Ranking nanobody variants against enterobactin synthase component D

The target was enterobactin synthase component D from Sulfitobacter. Its site spanned helices, strands and loops, mixing charged side chains with aromatic patches. All structures and binding effects described here were computed, not measured in a laboratory.

Target sequence: MENHVPQFFEPQGTPVPAVLVLDDLGEATPRAKTGAAKRAHIIRTAQRRLGVPEIPITSGSAGDPVWPKTHRGSLSHSGSKTVCLLAKGNEWDWGVDIEGYADTEAVQSISSEAMGTSERSILAQADDKGHFCALVFSGKESFFKAAFPRVGRVFGFEALRLLAAPSSGQMSFVTAIPLAPSLPRGTKVTVRYIQMQDAIITWTALQAVSRSSLAR

Starting nanobody: QVQLVESGGGLVQPGGSLRLSCAASGFSFSTAPMTWVRQAPGKGPEWIADIRLSTADNRDDSTKGRFTISRDNAKNTLYLQMTSLKPEDTALYYCTAAKHRTFDGDLGFVYRGPGTQVTVSS

Structure prediction before any mutation:
Amino acid sequence: MENHVPQFFEPQGTPVPAVLVLDDLGEATPRAKTGAAKRAHIIRTAQRRLGVPEIPITSGSAGDPVWPKTHRGSLSHSGSKTVCLLAKGNEWDWGVDIEGYADTEAVQSISSEAMGTSERSILAQADDKGHFCALVFSGKESFFKAAFPRVGRVFGFEALRLLAAPSSGQMSFVTAIPLAPSLPRGTKVTVRYIQMQDAIITWTALQAVSRSSLAR
Amino acid sequence: QVQLVESGGGLVQPGGSLRLSCAASGFSFSTAPMTWVRQAPGKGPEWIADIRLSTADNRDDSTKGRFTISRDNAKNTLYLQMTSLKPEDTALYYCTAAKHRTFDGDLGFVYRGPGTQVTVSS
Repeated sequence: MENHVPQFFEPQGTPVPAVLVLDDLGEATPRAKTGAAKRAHIIRTAQRRLGVPEIPITSGSAGDPVWPKTHRGSLSHSGSKTVCLLAKGNEWDWGVDIEGYADTEAVQSISSEAMGTSERSILAQADDKGHFCALVFSGKESFFKAAFPRVGRVFGFEALRLLAAPSSGQMSFVTAIPLAPSLPRGTKVTVRYIQMQDAIITWTALQAVSRSSLAR
Repeated sequence: QVQLVESGGGLVQPGGSLRLSCAASGFSFSTAPMTWVRQAPGKGPEWIADIRLSTADNRDDSTKGRFTISRDNAKNTLYLQMTSLKPEDTALYYCTAAKHRTFDGDLGFVYRGPGTQVTVSS
């Protein structure tokens, strides 16, 4: 019997075939297994499940994955958990994020550093502030990853604003500043999520722009 | 501007303890992934542990049970508590901070400090 088996999810609302792979290597993980080996393993697992070429995925100068023409995706880890979202084709840029639930100190930190006034007003009415903060923080991280290929620079949490309390497995955001020609201020962004007992996974997709049009 | 400044290193006998500090400024400390890394002469860097948000956990590595990462968000300070020190722990220890959470294994946009020397010798 294997002491660990990856979990597979079919992410809802994806415009192309996609898979979400969760691998939790906890205490059963051999100590010698490196972060690079864990990354390569989960990517290959996702490639096999999705039915795309099993090729090594390298990192670009920003540390971002360099995807082939056959598929794109996103990676995240938190503690012993690693998640990979992989989707067919190259028409979409993806972001995925995994976070544990926020304790009292993390709620205060996220409120002060990752939220504006309107978002803090929504937080004030939330039944479970730890879950709310984890969702919003993770959603903004997922958006950052999806947007980075076209934006080409680091931008802060203020770039995205939550419009309403999360519900039905999704969050509605809007861009609060211009980020790129294809991401002007006021662009609506949907982030989807799964809640588990001890963590959440968020993801989003943005329709990719031509690589030649990213200059300037 | 991002600054990371380590302290608390020094000369210690085998079996001893040290607490390293990393004072941070210029970024959103409480939401940034942070790590401790060490580098001994003639060796490559060795990732010891990381922390992200208050729910982040120490990584399982060769210092398991002896080194503990923690942080104090009120003081913008990351810590490494080291116990049962051995001569092979002799190295330059430095902290790193990720500018953003984007890419597993992303050391390309990582800020780091100058480090603090730990020497374990009888």

Residues are numbered sequentially along each chain. Each trial modified the template, the best design up to that point.

Trial 1 changed F to D at position 103 and L to S at position 107, both in CDR3. F103 had rested against target G63, D64, P65 and F148, while L107 had no lasting partner. The pair was predicted to bind better and became the template. D103 touched target P65 and hydrogen-bonded to S74, and S107 grazed A62 and G63. Neither mutation could be credited alone.

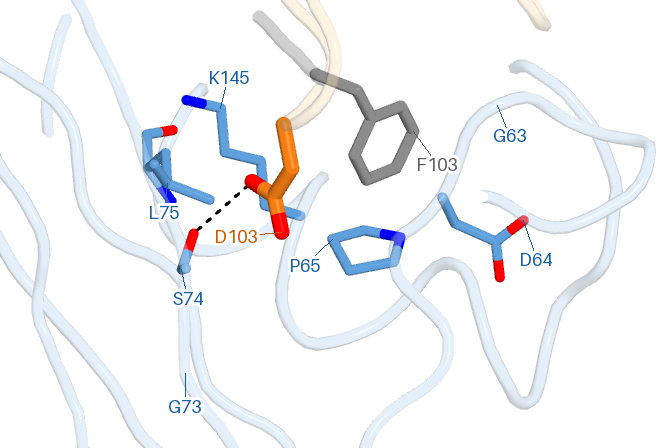
F to D at position 103 near target P65 and S74, with the old side chain gray, the new one orange and target residues blue. Dashes in these pictures mark polar contacts in a single prediction; only those that persist from model to model count as bonds in the text.

Trial 2 changed R to S at position 101 in CDR3, where arginine had contacted target H77, E141 and K145. The variant was predicted to grip just as firmly, so the template stayed. Serine hydrogen-bonded only to target E141, suggesting that arginine's other contacts brought little net benefit.

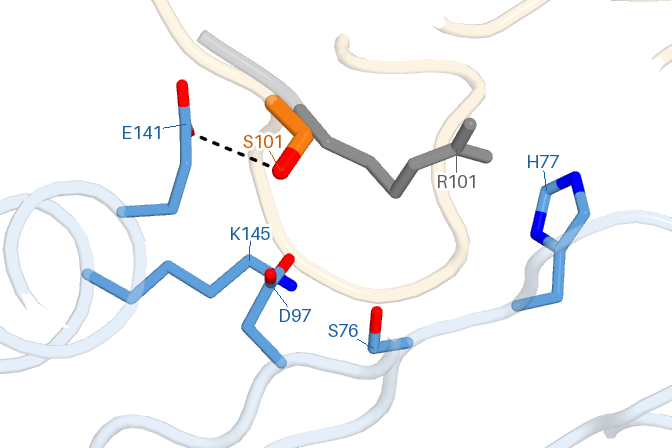
R to S at position 101, near target H77, E141 and K145.

Trial 3 changed R to N at position 59 in CDR2 and D to M at position 103. R59 had sat near the like-charged target K38, and D103 against P65 and S74. Computed stability was essentially unchanged, and neither was kept. N59 found no steady partner, while M103 lay against target G63 and D64.

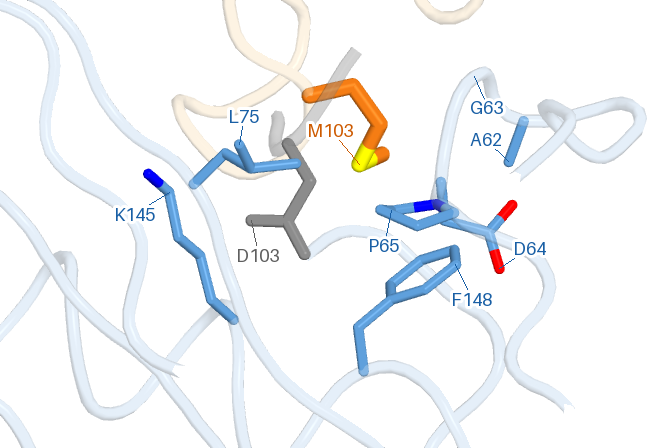
D to M at position 103, near target G63, D64 and P65.

Trial 4 combined R to S at position 101, beside target H77, E141 and K145, with S to L at position 107, which had grazed A62 and G63. Predicted binding was equivalent, and the template stayed. S101 made only glancing contacts, and L107 met target D64, F144 and F148 without evident benefit.

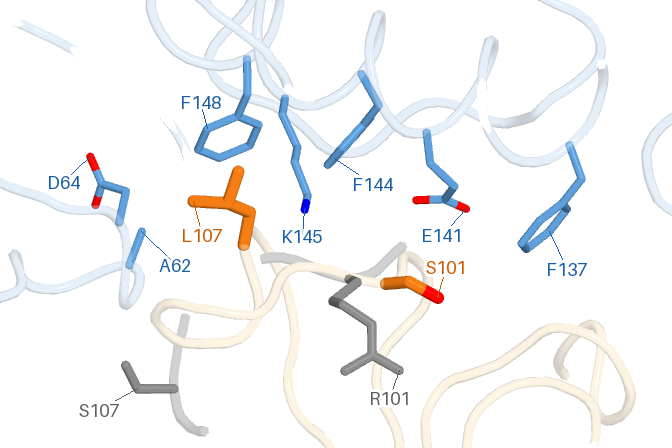
R to S at position 101 and S to L at position 107, near target E141, F144 and F148.

Trial 5 changed K to R at position 99 in CDR3, where lysine had leaned on target V154. The modelled grip was about as firm, and lysine was retained. Arginine made no lasting contact, so that packing probably mattered little.

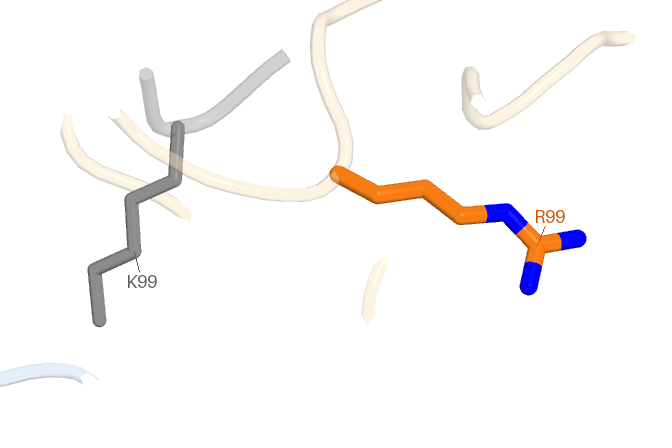
K to R at position 99, with the old binder laid onto the new pose.

Trial 6 changed S to G at position 30 in CDR1. Serine had hydrogen-bonded to the target's helical S109 and E113. The mutation greatly stabilized the modelled complex and entered the template. Glycine kept only the backbone bond to E113, but binder T31 now packed against target I110, and binder N73 bonded to S109. Removing the side chain may have let the loop settle closer to the helix.

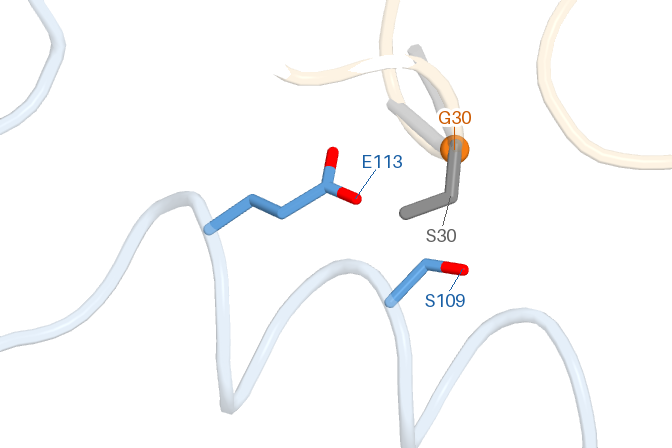
S to G at position 30, beside target S109 and E113.

Trial 7 changed R to E at position 101 and D to F at position 103. In this template, R101 had only brushed target H77, E141, F144 and K145, and D103 had touched P65. Predicted binding was better, and both were carried forward. E101 formed a salt bridge with target K145 and hydrogen bonds with S76 and H77, while F103 packed against R39, P65 and L75. An acid plausibly suited the target lysine despite nearby D97, though the two mutations were not separated.

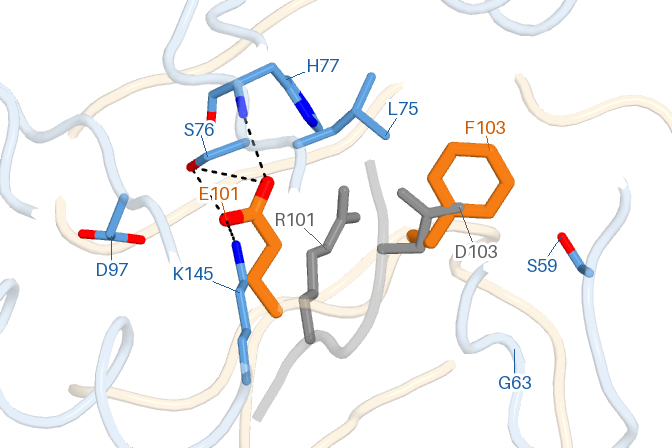
R to E at position 101 and D to F at position 103, near target L75, S76, H77 and K145.

Trial 8 changed P to Y at position 33 in CDR1, where proline had no steady contact. This yielded a binder expected to grip more firmly, which became the template. Tyrosine lay against target H77, and binder R52 left H77, D97 and I98 to pack against F137 and form a salt bridge with E141. The new ring contact, the rearrangement or both may have helped.

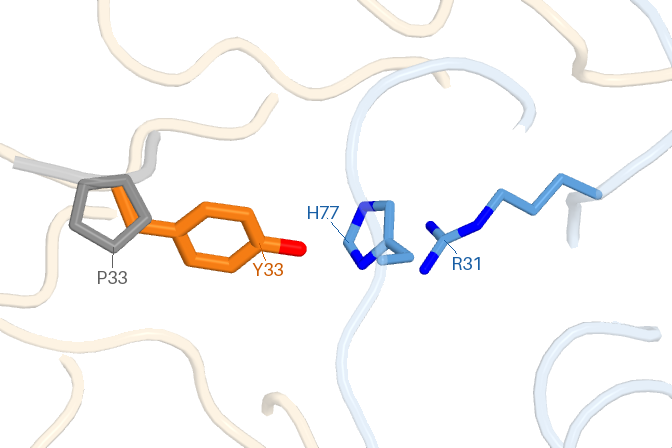
P to Y at position 33, near target R31 and H77.

Trial 9 changed T to R at position 31 in CDR1. Threonine had nestled among target S109, I110, E113 and F137, hydrogen-bonding to E113 through both backbone and side chain. The mutation strongly destabilized the predicted complex and was dropped. Arginine touched target F137 and F157 but lost the E113 bonds, and binder Y33 left H77. The long side chain probably did not fit where threonine had.

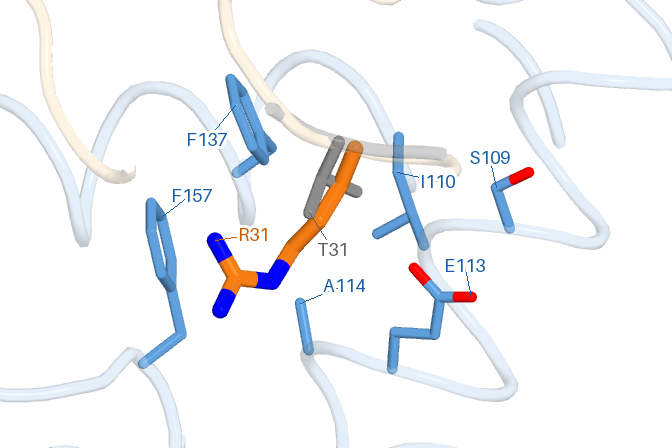
T to R at position 31, near target I110, E113, F137 and F157.

Trial 10 changed S to G at position 107, where serine now hydrogen-bonded to the backbone of target A62. The prediction was equivalent, so serine stayed. Glycine merely brushed A62 and G63, while binder D104 gained a salt bridge with target R39, perhaps compensating.

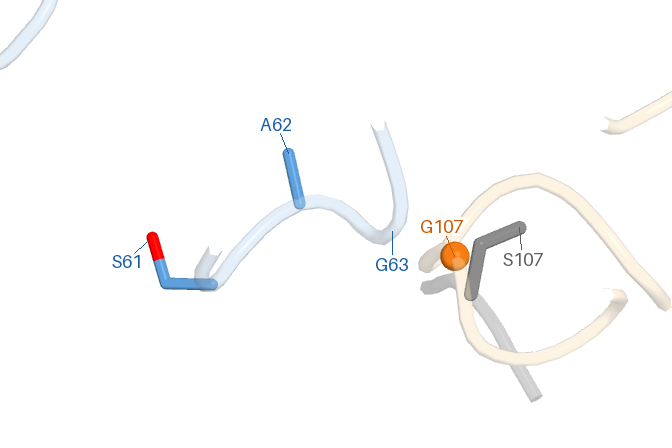
S to G at position 107, beside target A62 and G63.

Trial 11 changed F to V at position 109 in CDR3, whose ring had touched target A62, F148 and V154. The variant was expected to hold just as firmly and was not adopted. Valine kept only V154, suggesting that the ring was dispensable.

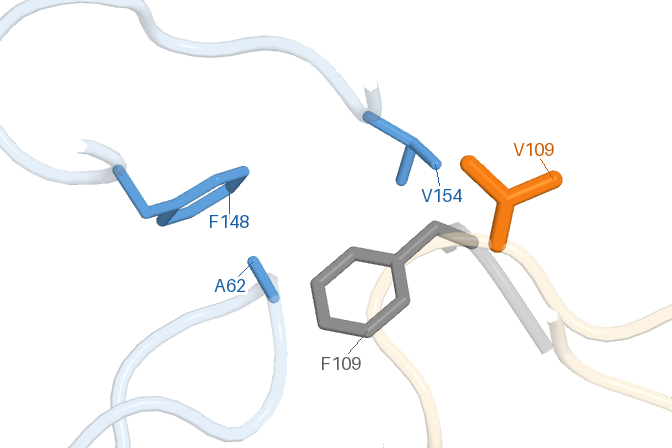
F to V at position 109, near target A62, F148 and V154.

Trial 12 changed S to K at position 107, again replacing the serine bonded to target A62. Modelled stability was about the same, and the template stayed. Lysine bonded to target S59 instead, apparently an even exchange.

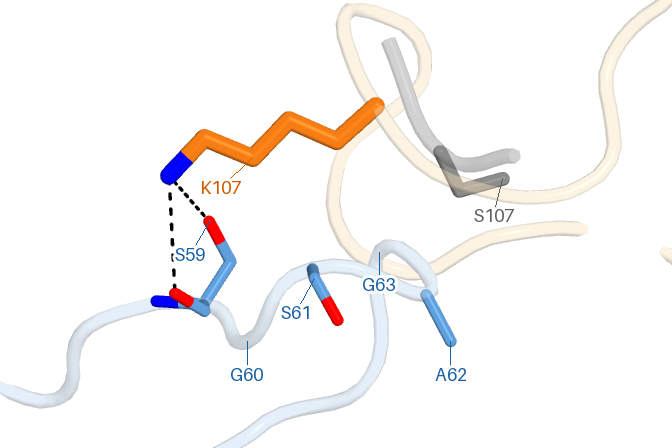
S to K at position 107, near target S59 and A62.

Trial 13 changed T to Y at position 31 and D to K at position 50 in CDR2. T31 had bonded to target E113, while D50 had a salt bridge with target R31 and a hydrogen bond to H77. Predicted binding was far worse, and both were discarded. Y31 packed against target I110, E113, A114, F137 and F157 without threonine's hydrogen bonds, and binder G30 lost its own bond to E113. K50 had no steady partner. Added bulk, reversed charge or both could have been responsible.

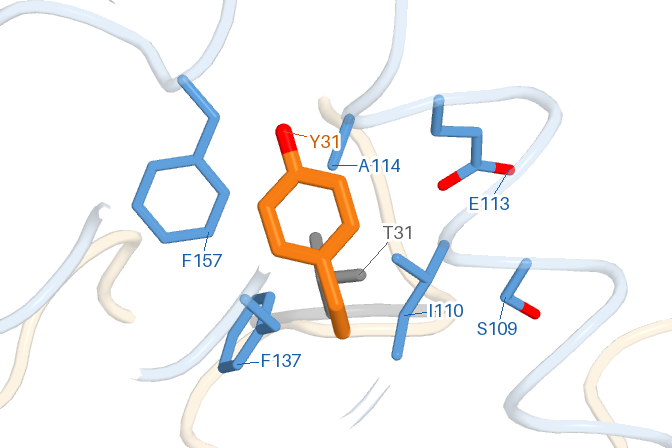
T to Y at position 31, near target I110, E113 and F137.

Trial 14 changed F to E at position 103 and D to L at position 104. F103 had touched target R39, S59, D64, P65 and L75, and D104 had bonded to S59 and G63. The computed grip was similar, and neither was kept. E103 bonded to target S74 and L75, while L104 covered R39, S59 and P65, possibly taking over the ring's role.

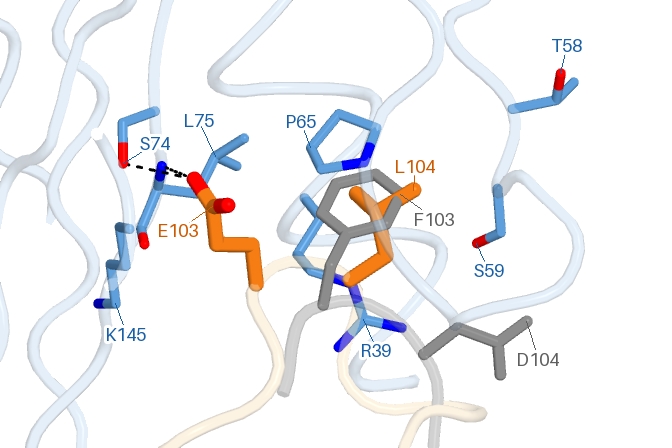
F to E at position 103 and D to L at position 104, near target R39, P65 and S74.

Trial 15 changed F to Y at position 103, whose ring had lain in that same patch around target P65. The predicted complex was about as stable, and phenylalanine stayed. Tyrosine kept those contacts, reached target I43 and bonded to the I57 backbone. The contacts did not explain why this brought no gain.

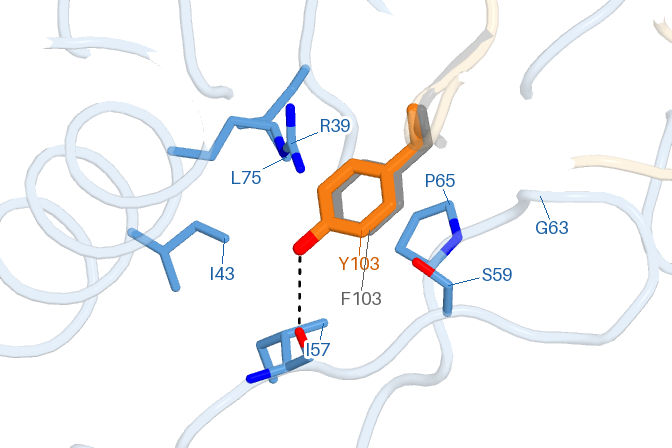
F to Y at position 103, near target R39, I43, I57 and P65.

The best design was the template from trial 8, predicted to bind far better than the start and modelled with a confident interface. It carried G30, Y33, E101 and S107, with phenylalanine back at position 103.

Final nanobody: QVQLVESGGGLVQPGGSLRLSCAASGFSFGTAYMTWVRQAPGKGPEWIADIRLSTADNRDDSTKGRFTISRDNAKNTLYLQMTSLKPEDTALYYCTAAKHETFDGDSGFVYRGPGTQVTVSS

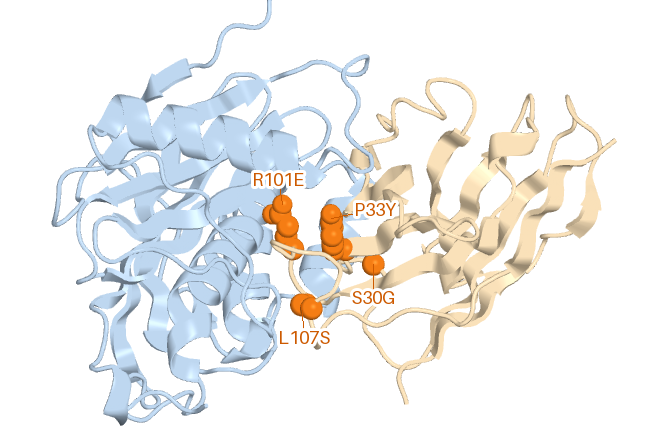
The final complex, with the target pale blue, the binder pale orange and side chains that differ from the start as orange spheres.

Overall, the predictions favored small CDR1 residues against the target helix bearing E113: glycine at binder position 30 and a hydrogen-bonding threonine at 31. They also favored tyrosine at 33 against target H77, and glutamate at 101 facing target K145, paired with an aromatic ring at 103. Binder positions 99, 107 and 109 tolerated the substitutions tried, as did 103 and 104 together. The predictions argued against bulk at position 31 and, less certainly because it was never tested alone, against replacing the acid at 50 with a positive charge near target R31.